Interviewer: The target is a TraR/DksA family transcriptional regulator from Cocleimonas: MNNQTNNNSNGEYKKALQHLTQLQEELTQRLENLSADRSSSHSIDSSEQAVERENDEVVDQLENDTREELVQVQSAIKRIENGTYGICAKCEEEISPQRLQAIPYATLCIHCADA

The starting binder is a nanobody, numbered sequentially along its chain: QVQLQESGGGLVQAGGSLRLSCAASGTIYEILEMGWYRQAPGKEREFVATIYNGGSTDYADSVKGRFTISRDNAKNTVYLQMNSLKPEDTAVYYCAVIERASGLQQYWGQGTQVTVSS

Where do they meet?

Designer: Every structure and binding outcome here is computed, not measured. In the binder's CDR1, L32 rests on target I103 and E33 forms a salt bridge with target R99. In CDR2, Y52 covers the target's helical Q98, R99 and A102. Framework Y37 and F47 meet the target loop around I110, while CDR3 R100 pairs with target E69.

Interviewer: Would N53P with L104K make a stronger or weaker binder?

Designer: Much weaker, by prediction. Binder N53 only grazes target A102, while L104 lies against target Y105. The candidate has no reliable pose. Proline may distort CDR2, or lysine may spoil a hydrophobic contact.

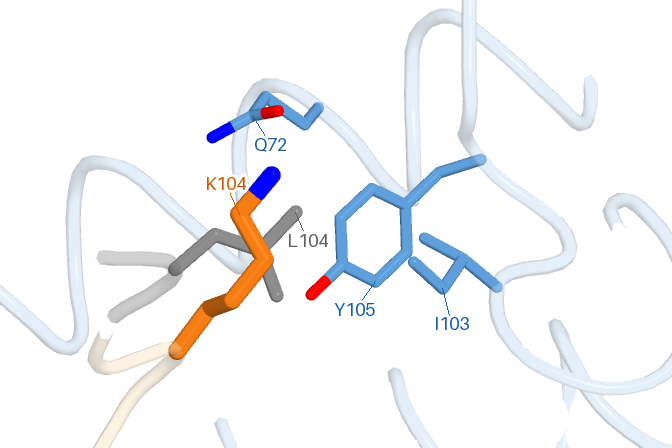
L104K near target Q72, I103 and Y105, with the old side chain gray, the new one orange and target residues blue. In every panel, a dashed line is a polar contact in that particular model; the text counts only contacts that most of the models share.

Interviewer: Does Q106Y undermine what the incumbent, our best design so far, does well?

Designer: Yes, severely, in the model. Binder Q106 in CDR3 hardly reaches target D114, and with tyrosine the nanobody cannot be placed confidently. So slight a contact doesn't explain the loss.

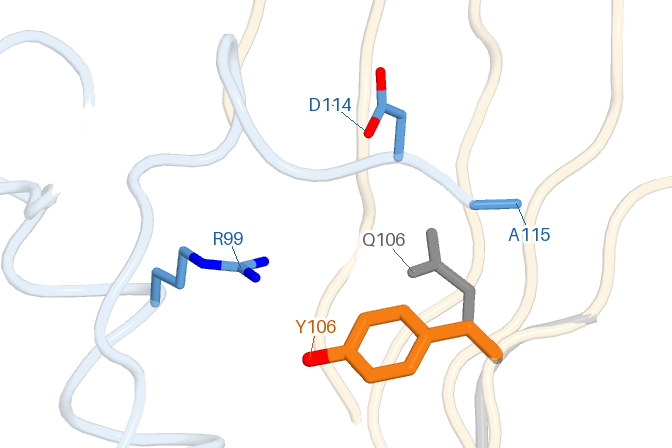
Q106Y overlaid on the earlier pose, near target R99, D114 and A115.

Interviewer: Is binding lost with I98E and Q106Y together?

Designer: No, it's predicted to be preserved. In CDR3, E98 keeps isoleucine's contact with target I103 and adds a salt bridge to target R99. Binder Y106 meets target A113, though R100 loses its packing against target E69. The glutamate appears to offset the tyrosine's cost, but the incumbent stays.

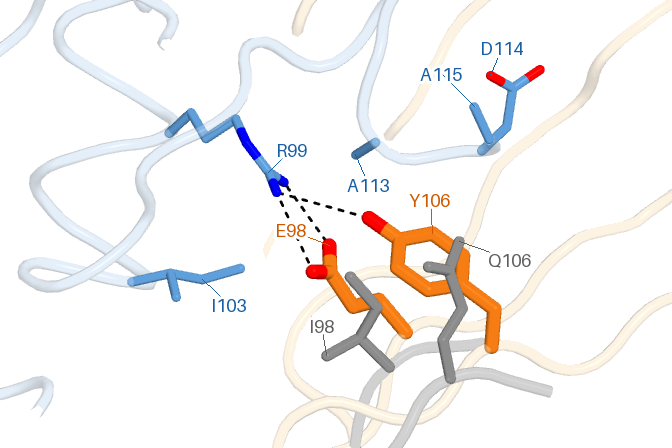
I98E and Q106Y near target R99, I103, A113 and D114.

Interviewer: Briefly, what is the expected effect of D58Y with L104E?

Designer: They're expected to diminish binding greatly. Binder D58 hydrogen-bonds to target S96, and L104 covers target Y105. With both replaced, no dependable pose emerges, and either substitution could be responsible.

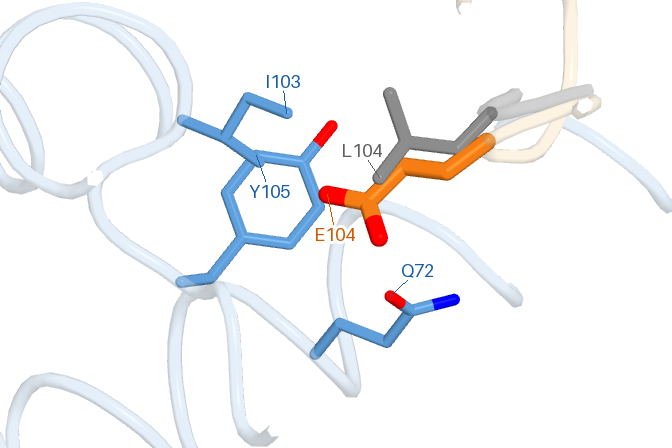
L104E overlaid on the earlier pose, near target Q72, I103 and Y105.

Interviewer: Assume E33Q and L104T are introduced. Is binding predicted to drop?

Designer: Yes, it's predicted to drop, and the pose becomes uncertain. Neutral glutamine cannot keep the salt bridge to target R99, and threonine offers target Y105 less hydrophobic surface. Either might matter.

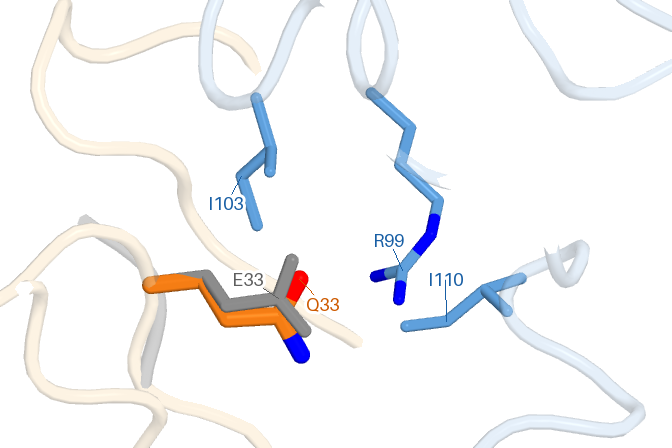
E33Q overlaid on the earlier pose, near target R99, I103 and I110.

Interviewer: Does I98R with L104F weaken the interaction?

Designer: Yes, the modelled interaction weakens. Binder position 98 trades packing against target I103 for a hydrogen bond to the target's A113 backbone, and brings positive charge near target R99. Binder F104 retains target Y105 and adds Q72. Charge repulsion is a plausible cause, though it isn't isolated.

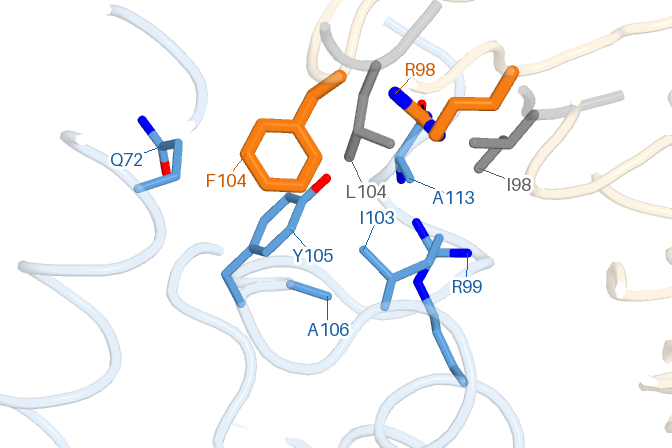
L104F and I98R near target Q72, R99, Y105 and A113.

Interviewer: Would you call the L32I candidate stronger or weaker?

Designer: Weaker, as computed. Binder I32 still touches target I103 and adds A102, but binder I98 loses its own contact with target I103. Branching closer to the backbone may unsettle that shared packing.

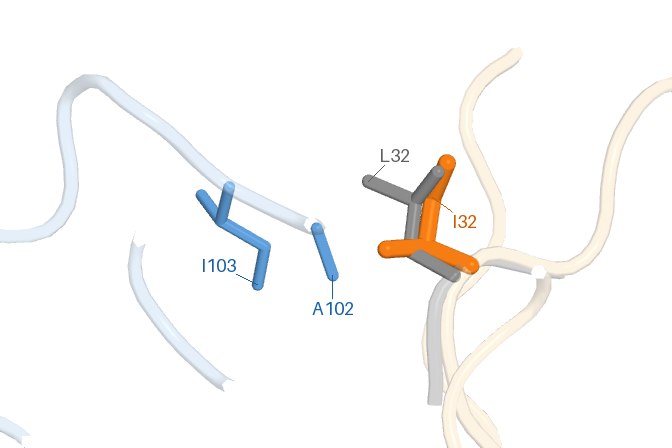
L32I beside target A102 and I103.

Interviewer: Does D58E undermine the incumbent?

Designer: No, it's predicted to keep pace. The longer acid in CDR2 makes the same hydrogen bond to target S96, so either length seems acceptable. The starting design remains the incumbent.

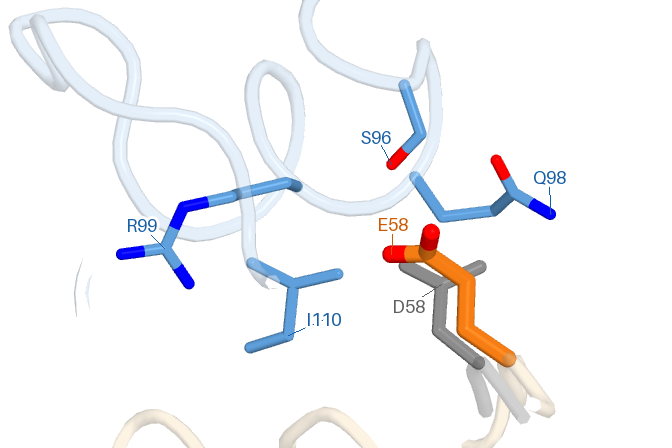
D58E near target S96, Q98, R99 and I110.

Interviewer: Is binding lost when D58E comes with I98L?

Designer: No, the prediction is a gain, and both carry forward. Binder E58 keeps its bond to target S96 and now lies against target Q98 and I110. Binder L98 still meets target I103, and the binder's T57 backbone gains a hydrogen bond to target Q98. Since D58E alone is neutral, the benefit presumably comes from leucine or the combination.

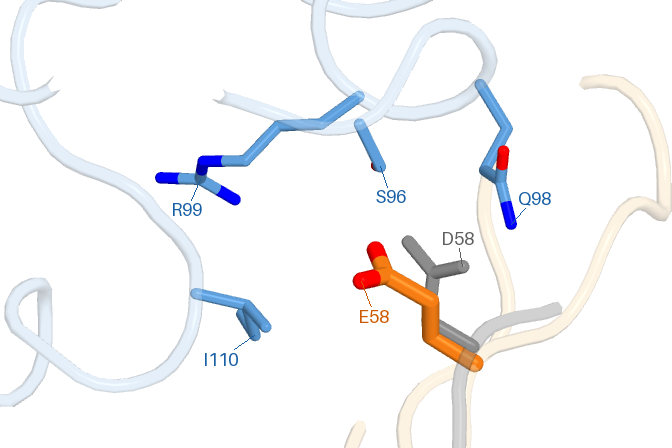
D58E among target S96, Q98, R99 and I110.

Interviewer: What should I expect from Y52Q with S102T?

Designer: Expect sharply diminished binding. In the new incumbent, Y52 spans target Q98, R99 and A102, while CDR3 S102 touches and hydrogen-bonds to target D65. The candidate has no trustworthy pose, and the two effects can't be separated.

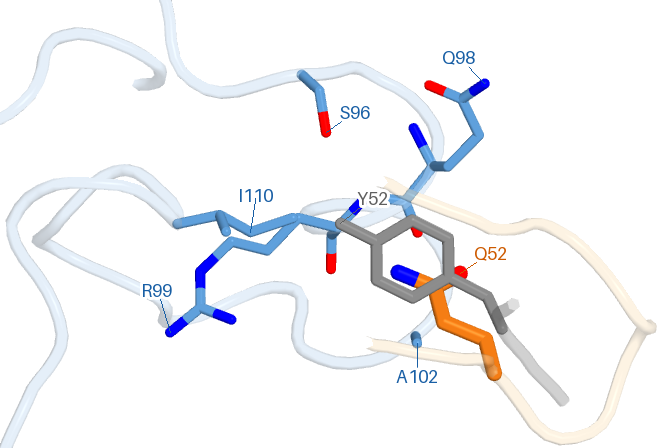
Y52Q near target Q98, R99 and A102.

Interviewer: Suppose Y52R is introduced alone. Is binding predicted to drop?

Designer: Yes, steeply, and the model settles on no clear placement. Arginine removes the aromatic ring from that target helix and would bring positive charge near target R99. Both could contribute.

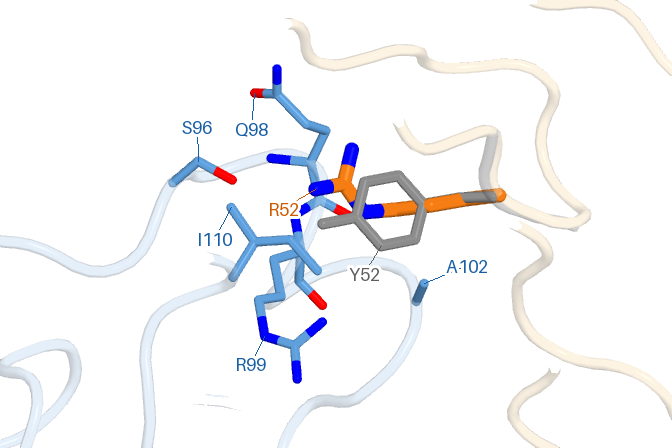
Y52R overlaid on the earlier pose, near target Q98, R99 and A102.

Interviewer: Does Y52N with T57S weaken the interaction?

Designer: Yes, the predicted weakening is large, with no reliable pose. Binder T57 bonds to target Q98 through its backbone, which serine could also do, so suspicion falls on losing the tyrosine's packing.

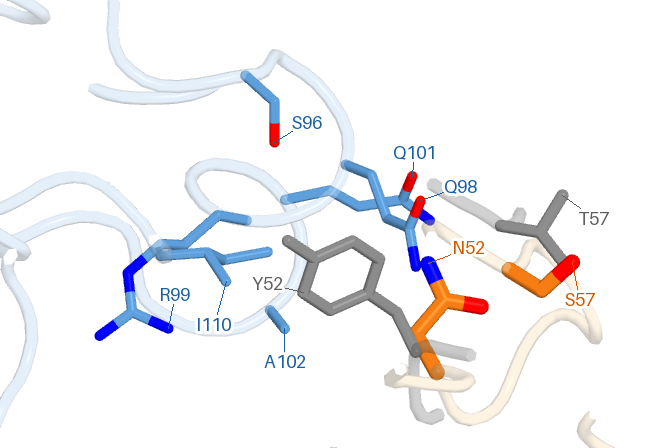
Y52N and T57S near target S96, Q98, R99 and A102.

Interviewer: And Y52N by itself, stronger or weaker?

Designer: Far weaker in the prediction, again without a convincing pose, so T57S isn't needed for the loss. Asparagine probably can't replace the broad face that tyrosine lays across target Q98, R99 and A102, and the same would hold for glutamine and arginine.

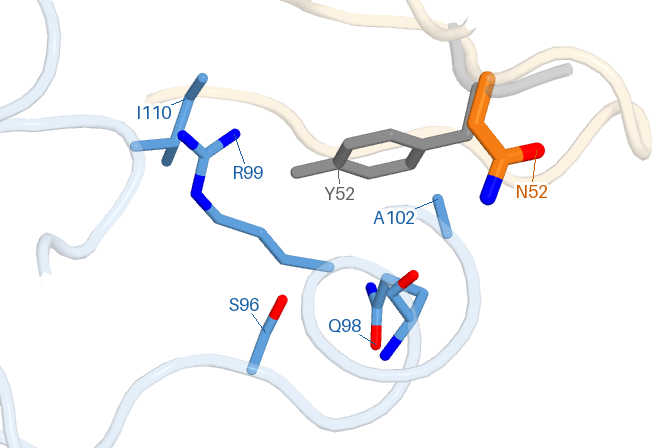
Y52N overlaid on the earlier pose, near target Q98, R99 and A102.

Interviewer: Does A101F undermine what the incumbent does well?

Designer: No, it's predicted to build on it, and this candidate becomes the incumbent. In CDR3, A101 merely brushes target R30. Phenylalanine reaches the target's helical L27, R30, D65, T66 and E69, and its backbone hydrogen-bonds to that glutamate. Binder L104 also gains target Q72. Hydrogen bonds from binder T57 to target Q98 and binder S102 to target D65 disappear, so the added packing seems to outweigh them. Even charged side chains have carbon stretches a ring can lie against.

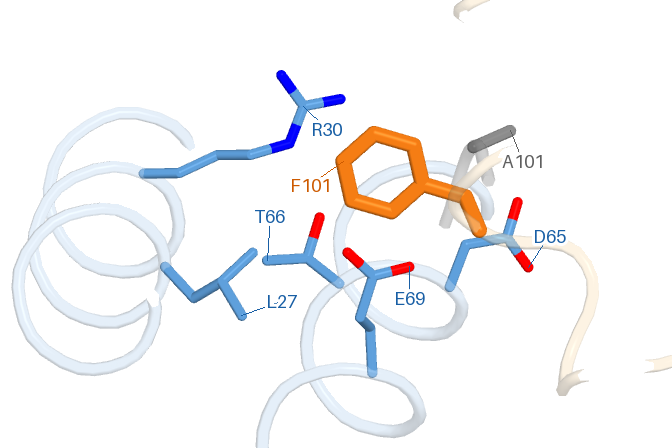
A101F near target L27, R30, D65, T66 and E69, with the old binder overlaid on the new pose.

Interviewer: Is binding lost with G54D and Q106Y?

Designer: No, computed binding is preserved, though neither is kept. In CDR2, G54 has no steady contact, and aspartate only skims target Q101. Binder Q106 now touches target A113, and tyrosine adds target D114 without evident benefit. The effect of Q106Y seems to depend on the surrounding sequence.

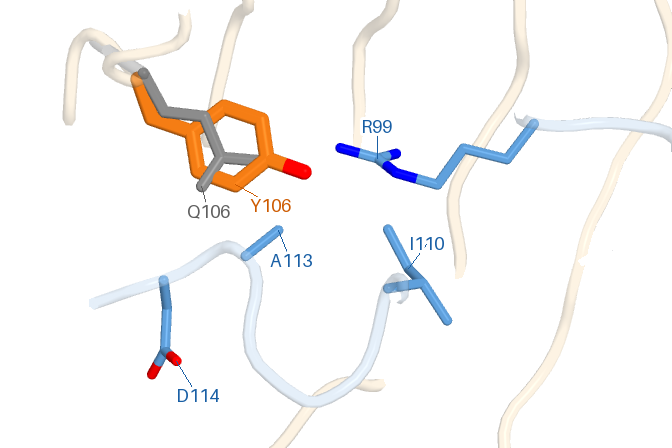
Q106Y near target R99, I110, A113 and D114.

Interviewer: What is the expected effect of Y52F with S56R?

Designer: Binding is expected to fall greatly, and the pose is unresolved. The incumbent's Y52 also hydrogen-bonds to target R99, and its S56 rests against target Q98. Phenylalanine keeps the ring but lacks the hydroxyl, while arginine adds bulk and charge. Either could be the cause.

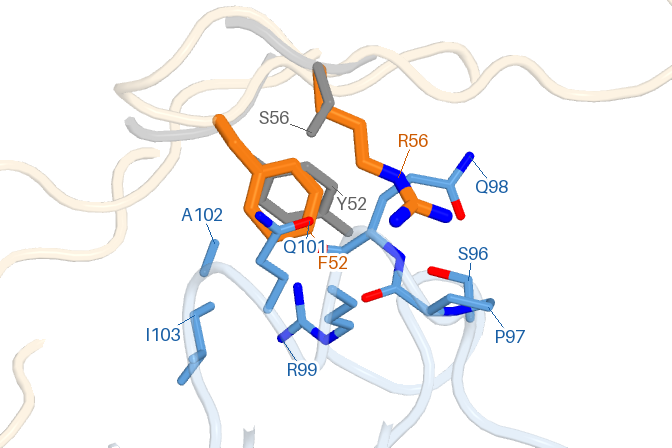
Y52F and S56R overlaid on the earlier pose, near target Q98, R99 and A102.

Interviewer: Assume L32N and S56I are made. Is binding predicted to drop?

Designer: Yes, a drop is predicted. Binder N32 still contacts target I103, and I56 keeps target Q98 while adding Q101. A polar amide probably suits the target's isoleucine less well than leucine does, but neither substitution is isolated.

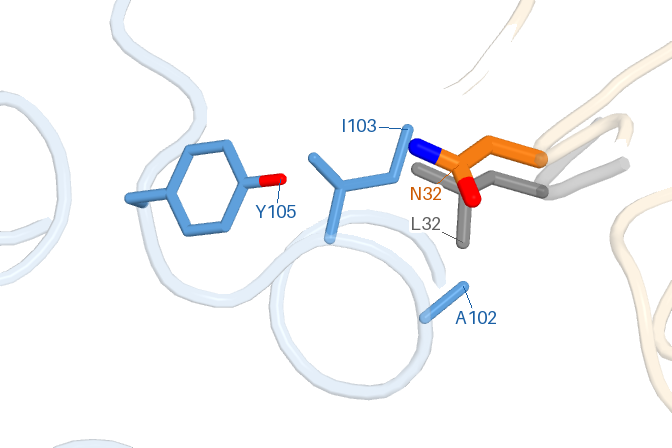
L32N near target A102, I103 and Y105.

Interviewer: Which design comes out best overall?

Designer: The one carrying D58E, I98L and A101F, which has a confident modelled interface and is predicted to bind far better than the start: QVQLQESGGGLVQAGGSLRLSCAASGTIYEILEMGWYRQAPGKEREFVATIYNGGSTEYADSVKGRFTISRDNAKNTVYLQMNSLKPEDTAVYYCAVLERFSGLQQYWGQGTQVTVSS

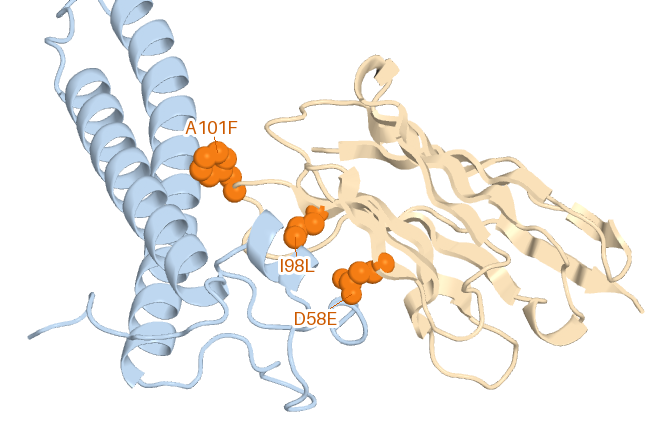
The final complex, with the target pale blue, the binder pale orange and the side chains changed by D58E, I98L and A101F as orange spheres.

Interviewer: So what does this target want from a binder?

Designer: The predictions favor aromatic side chains on two helical patches: binder Y52 across target Q98, R99 and A102, and binder F101 against the target surface from L27 and R30 to D65, T66 and E69. The favored design also pairs charges, with binder E33 at target R99, binder R100 at target E69, and framework R45 at target D114. Framework Y37 and F47 hold the target's I110 loop.

Around these, the predictions favor leucine at binder 32 and 104, facing target I103 and Y105 respectively, and binder E58 together with L98. They argue against asparagine or arginine at binder 52, and even the modest change to isoleucine at binder 32. More tentatively, because those substitutions come in pairs, they discourage arginine at binder 98, polar or charged residues at 104, and bulky ones at 56.